# Mutations in a minibinder against 2-C-methyl-D-erythritol 4-phosphate cytidylyltransferase

The target is bacterial 2-C-methyl-D-erythritol 4-phosphate cytidylyltransferase.

Target sequence: MTVAAIVVAGGRGERFGGQKQFAKLGGRTLAAHSVEQSRSVADFVVVVVPEDYLGDGEGADLVVTGGETRSDSVRAGLAVCDDAQFIVVQDAARPLASTKLFEVVLAAVRAGAAAAIPGVPVSDTIKQIADGVVVNTPPRDQLIAVQTPQAFQAEVLRRAHASSGVATDDAGLVEALGESVVVVAGERTNIKVTNPEDLDHLKMSGV

Starting binder sequence: SPNISADDRWWIRISQRAIERIDKKIKAGGTPAGRAGFAEFLRLLLRRYGGKSPEFRAIVQRLLREL

The predicted pose of the binder on its target:
């Protein structure tokens, strides 16, 4: 396989009142929408699910159980994509990511970038805090709100996850290796469903 | 340009930086596969932003001709 997609659907969903990635939009789960989107560019699609998953596989080629953290779930998906040259990581709760967004992040890594991530501008001022007080205000024009799909050279992502580096996301692990992470324009419509109101909004937009 | 949003100006600037980083890597030792990938990247960005900035369009079109 040349391109493999890892659809991360491992969230437990306690704040949503259930597992949001398996809530339905237009008769299909959010995870199934995300698997279908990933299929537009990937030769192989693995969905990473919680331990208590009882679904039908969401249209993926393989179902694997995730771990305690998002990083653990990505590693579980990586373990079944050994012969992929490129990896696309997609959050299952982002059902509206366009084919064009998948194509642009993948094109960047095919061109030689170690990783490509989409972002949108941050509209609010962001404050760094410590012990209840402000310690820094980063320049807003140098910040992004990060989305998925994210594309990686597979060997770089494997090295990043095998390293002793500490980061909160996959791109952070790649940065810790000293590899380039390229930012591309994201999509304001590519929301992450995090609460029931987000899902209601998507249903009203005719998806 | 007078019809371009502040968001689009920001995204065009970010896209130019991505192009610069990839172009540097291609010039330092790009492969035919890497050059083909860069051409695809450039065409996708041209489709998205080429109508919004004549300056950006000119940069991308020049790079495509050079590949």

All structures and binding changes here are computational predictions, not measurements.

## Trp11Asn

Trp11Asn, in the binder's first helix, causes a large predicted loss of affinity. The tryptophan lies against target Gly119, Val120, Pro121, Val184 and Ala185, whereas the mutant cannot be placed reliably on the target. A polar amide probably suits this nonpolar patch poorly. The starting design remains the template, the best design so far, on which each mutant is built.

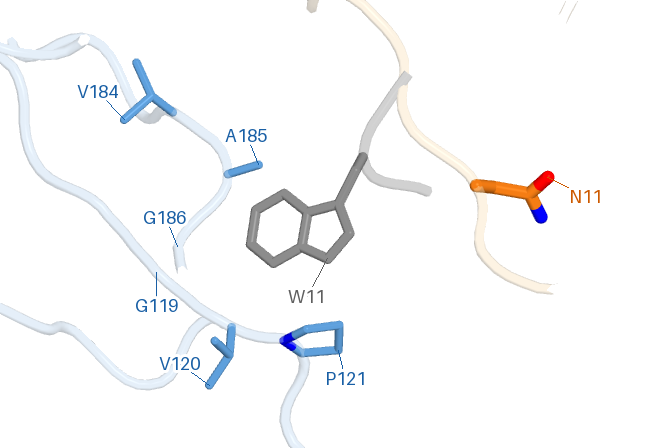
Trp11Asn overlaid on the template's pose near target Pro121 and Val184, with the old side chain gray, the new one orange and target residues blue. The close-ups each come from a single predicted structure, whose polar contacts are dashed; the text follows the consensus of the predictions, so the two can differ.

## Arg47Glu

With Arg47Glu, in the second helix, predicted affinity increases. The arginine has no stable partner on the target, but glutamate forms a salt bridge with target Lys100. Reversing the charge likely turns an unhelpful neighbor of that lysine into an attractive one. This mutant becomes the template.

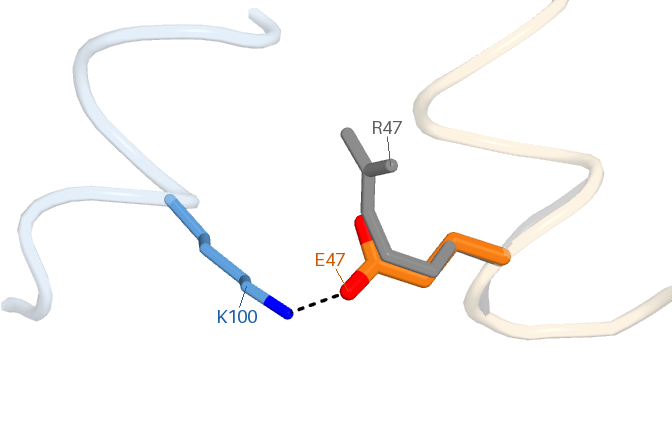
Arg47Glu beside target Lys100.

## Trp11Asn on the Glu47 template

When Trp11Asn is repeated on the new template, predicted affinity again falls steeply. Tryptophan's packing against target Gly119, Val120, Pro121 and Ala185 gives way to an uncertain binding mode. The added salt bridge apparently cannot compensate, and the mutation is dropped.

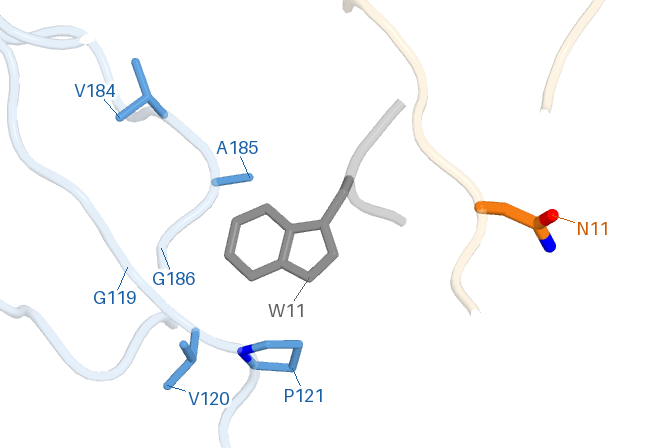
Trp11Asn overlaid on the Glu47 template's pose, near target Val120, Pro121 and Ala185.

## Phe41Tyr/Arg48Met

The second-helix pair Phe41Tyr/Arg48Met lowers predicted affinity. Binder Phe41 sits among target Val104, Ala107, Ala108 and Val184; tyrosine keeps the first three but loses Val184. Binder Arg48 hydrogen-bonds to the backbone of target Ala185 and Gly186, while methionine only grazes Val104. Either the hydroxyl in a nonpolar site or the missing hydrogen bonds could be responsible, and neither mutation is kept.

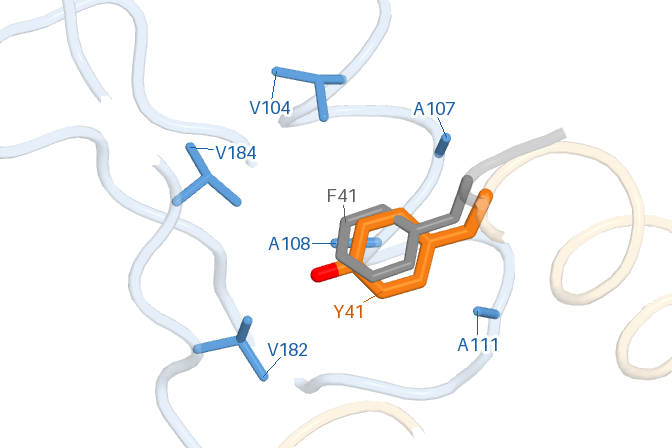
Phe41Tyr among target Val104, Ala107, Ala108 and Val184.

## Phe38Ile

Predicted affinity falls sharply with Phe38Ile. This second-helix phenylalanine only brushes target Ala111, yet the mutant has no dependable placement. So slight a contact does not explain the result. The ring may support the binder's own fold in a way that β-branched isoleucine cannot. Phe38 stays.

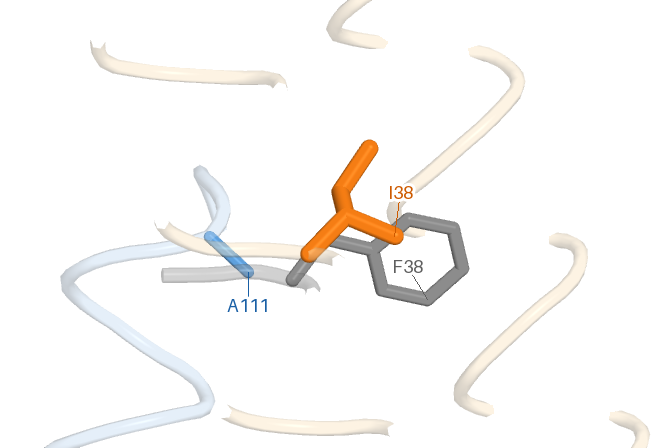
Phe38Ile next to target Ala111.

## Leu44Gln

Leu44Gln, in the second helix, brings a large predicted loss. Both side chains rest on target Glu103 and Val104. Elsewhere the binder gains some packing, but its Arg48 loses the hydrogen bond to target Gly186. The likely cost is burying a polar amide against valine, since a contact can persist while its chemistry worsens. The template keeps leucine.

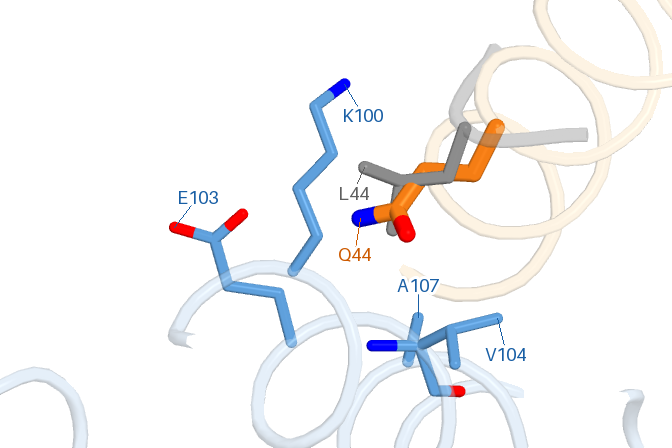
Leu44Gln against target Glu103 and Val104.

## Asp7Glu

Asp7Glu, in the first helix, gives a predicted gain. Glutamate preserves the salt bridge to target Arg188 and, being one methylene longer, also reaches target Pro121. Binder Trp10, Trp11 and Ala18 add contacts too, although Arg48 loses its bond to target Ala185. The extra packing plausibly accounts for the gain, and Glu7 is carried forward.

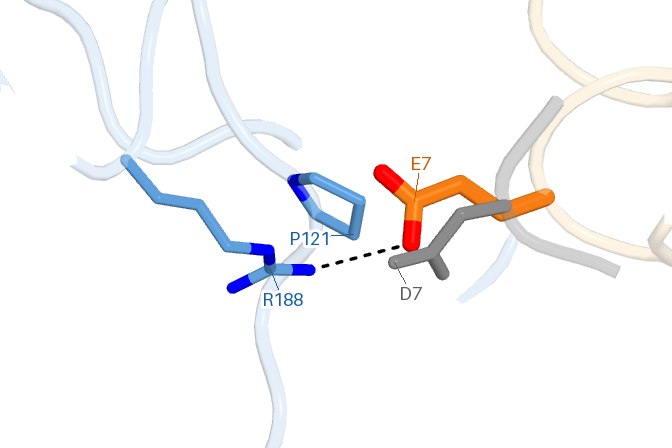
Asp7Glu with target Pro121 and Arg188.

## Gly34Gln

Predicted affinity rises with Gly34Gln. Glycine scarcely meets target Arg110 and Ala111, whereas glutamine settles against Ala111. Binder Arg48 also regains its bond to target Ala185, while binder Ala18 leaves target Val182. A side chain here probably adds contact surface and may steady the second helix, as glycine is a poor helix former. Gln34 joins the template.

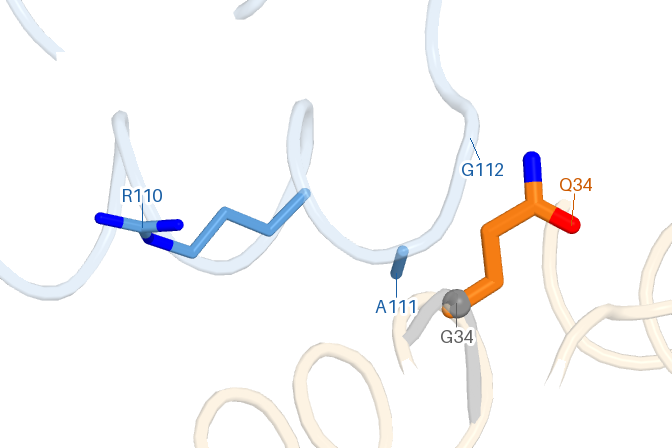
Gly34Gln near target Arg110, Ala111 and Gly112.

## Ile22Lys

Ile22Lys, in the first helix, decreases predicted affinity. Isoleucine covers target Ala108 and Ala111; lysine trades that packing for a hydrogen bond to the Ala111 backbone, and binder Ile14 loses target Val183. The polar bond seems a poor exchange for nonpolar cover over the alanines, so Ile22 is retained.

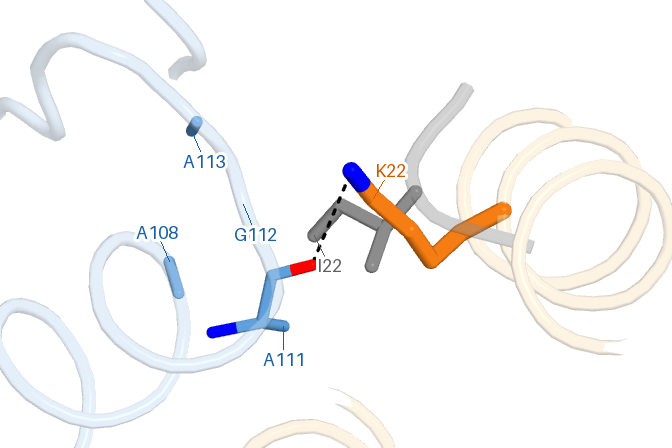
Ile22Lys beside target Ala108 and Ala111.

## Lys25Leu

Lys25Leu leaves predicted affinity about the same. This first-helix lysine donates a hydrogen bond to the backbone of target Gly112, and leucine leans on that loop residue instead. The two interactions appear roughly interchangeable here, and the template is unchanged.

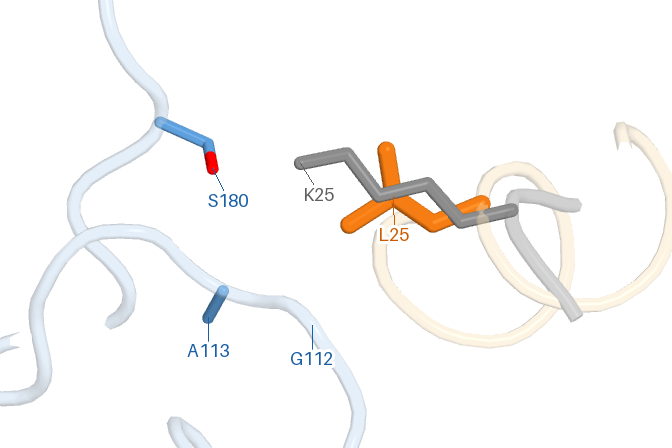
Lys25Leu near target Gly112, Ala113 and Ser180.

## Trp11Ala/Ala33Glu

With Trp11Ala/Ala33Glu, predicted affinity increases. Binder Trp11 contacts target Gly119, Val183, Val184 and Ala185, while alanine just skims Ala185. The neighboring binder Trp10 now picks up target Gly119, Val120 and Ala185, giving up Asp141, and binder Glu7 loses target Pro121. At binder position 33, alanine and glutamate alike make only glancing contact with target Arg110.

A small nonpolar residue may let Trp10 take over the patch without the polar burden of asparagine. Glu33 might also feel the charge of Arg110, so neither mutation can be credited alone. Both enter the template.

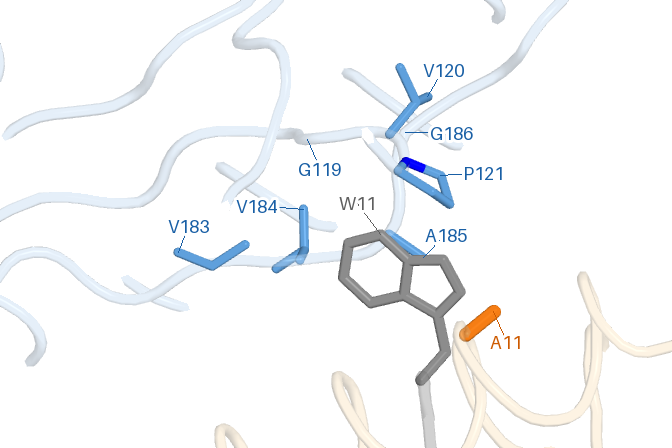
Trp11Ala over target Gly119, Val183, Val184 and Ala185.

## Glu40Asp

Predicted affinity holds steady with Glu40Asp. The second-helix glutamate lies against target Ala107, which the shorter aspartate hardly reaches. That contact seems to contribute little, and the template keeps Glu40.

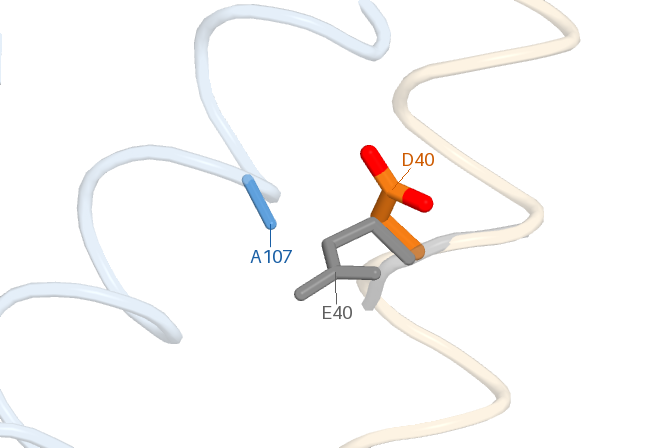
Glu40Asp beside target Ala107.

## Phe41Ile

A large predicted loss follows Phe41Ile. Isoleucine retains target Ala107 and Ala108 but loses Val104 and Val184, and binder Arg48 loses its backbone hydrogen bonds. A new salt bridge from binder Glu40 to target Arg110 does not make up the difference. The phenyl ring probably has the shape needed to span the target's helix and strand, and it stays.

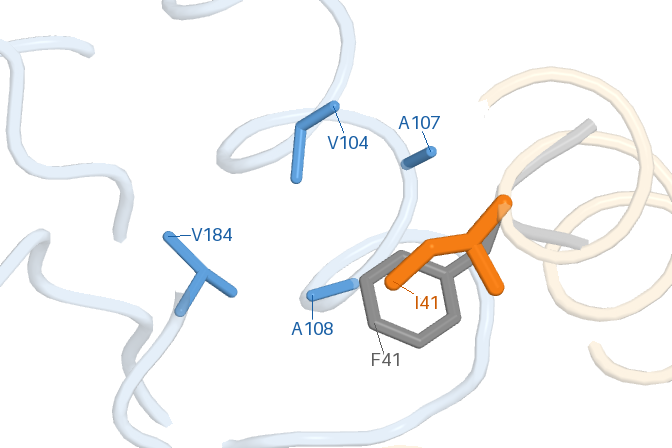
Phe41Ile among target Val104, Ala107, Ala108 and Val184.

## Phe41Trp/Arg48Tyr

Predicted affinity decreases with Phe41Trp/Arg48Tyr. Tryptophan contacts target Ala107, Ala108 and Ala111 but misses Val104 and Val184, suggesting that a larger ring need not fit better. Tyrosine finds no lasting partner in place of arginine's bonds to target Ala185 and Gly186. The two effects cannot be separated, and both mutations are set aside.

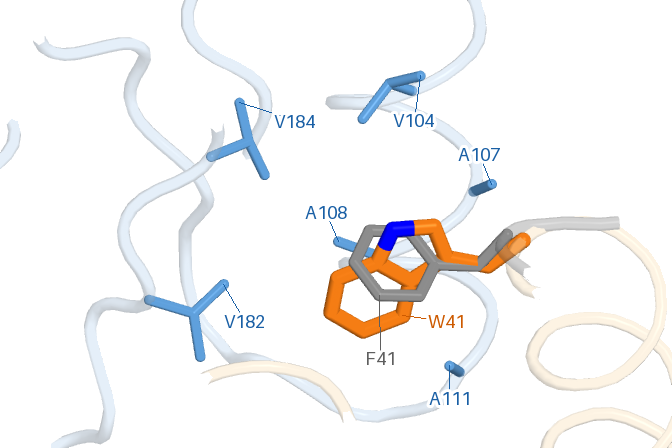
Phe41Trp with target Val104, Ala107, Ala108, Ala111 and Val184.

## Glu7Asp

The reversion Glu7Asp makes little difference to predicted affinity. Aspartate keeps the salt bridge to target Arg188, though packing on that arginine and the hydrogen bonds of binder Arg48 disappear. Glu7 no longer touches target Pro121 in this template, which may be why its length now matters less. Glu7 remains.

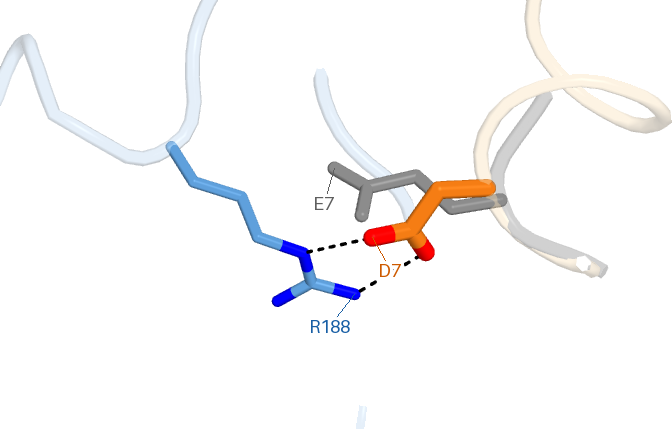
Glu7Asp beside target Arg188.

## Ile22Phe

Ile22Phe yields neither a clear predicted gain nor a loss. Phenylalanine keeps target Ala108 and Ala111 and adds Ala113 and Val182, while binder Lys25 stops packing against target Gly112. The site seems to accept a larger nonpolar group without rewarding it. Isoleucine stays in the template.

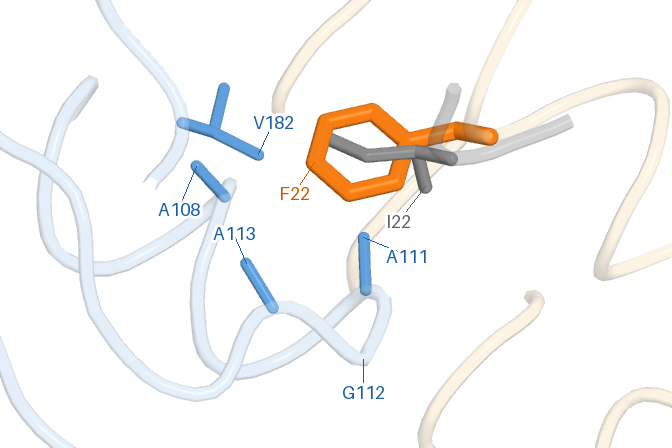
Ile22Phe among target Ala108, Ala111, Ala113 and Val182.

## Gln34Tyr/Leu44Asn

For Gln34Tyr/Leu44Asn, predicted affinity falls. Both positions keep their target partners: Ala111 and Gly112 for position 34, Glu103 and Val104 for position 44. Binder Arg48 loses its bond to target Gly186. The resemblance to Leu44Gln suggests that the amide is costly, but the tyrosine's share is unknown. Neither mutation is adopted.

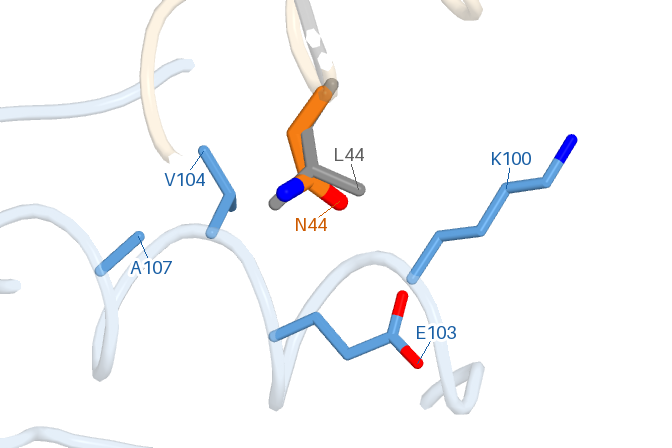
Leu44Asn against target Glu103 and Val104.

## Glu20Gln/Ser53Asp

Predicted affinity is essentially unchanged by Glu20Gln/Ser53Asp. Binder position 20 lies in the first helix and position 53 in a loop. Neither engages the target consistently before or after mutation, which fits the neutral result. The template stands.

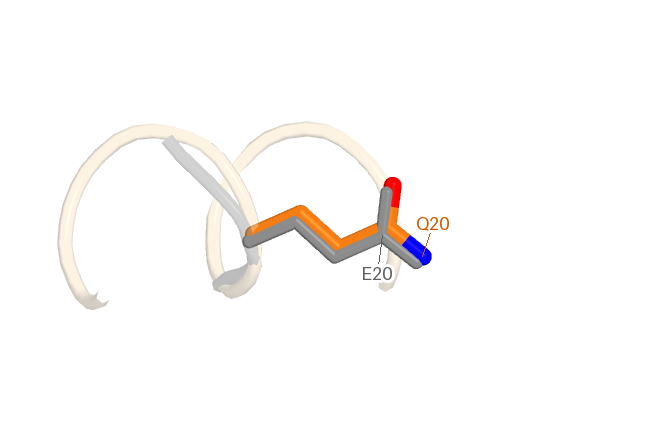
Glu20Gln, with no target residue close enough to draw.

## The final design and what the target favors

The best design overall is the Trp11Ala/Ala33Glu mutant, which carries Asp7Glu/Trp11Ala/Ala33Glu/Gly34Gln/Arg47Glu and shows a large predicted gain over the start.

Final sequence: SPNISAEDRWAIRISQRAIERIDKKIKAGGTPEQRAGFAEFLRLLLERYGGKSPEFRAIVQRLLREL

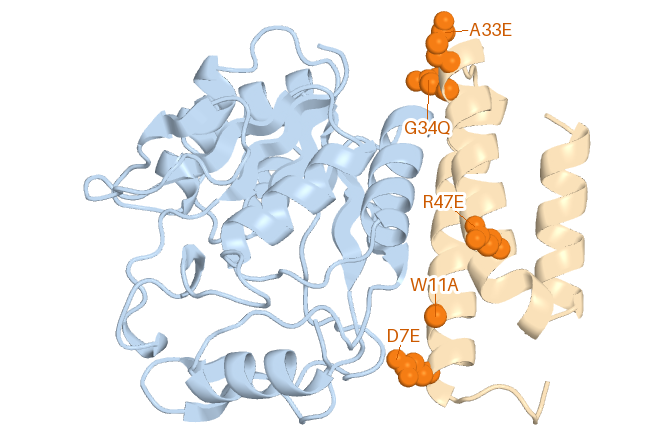
The final complex, with the target pale blue, the binder pale orange and side chains that differ from the start as orange spheres.

The predictions favor a nonpolar center: binder Phe41 spanning target Val104 and Val184, Leu44 on target Glu103 and Val104, and isoleucine or phenylalanine at position 22 over target Ala108 and Ala111. Binder Trp10 and Ile14 cover the patch around target Pro121 and Val184, with room for alanine at position 11, tested only alongside Glu33.

Around this center, they favor acidic residues at binder positions 7 and 47, facing target Arg188 and Lys100, and glutamine over glycine at 34. Binder Arg48 supplies hydrogen bonds to the target backbone, though it is never mutated alone.

The changes to avoid, by these predictions, are polar amides at binder positions 11 and 44, lysine at 22, and isoleucine in place of Phe38 or Phe41. Larger aromatics at 41 also fare worse, at least when Arg48 is replaced with them.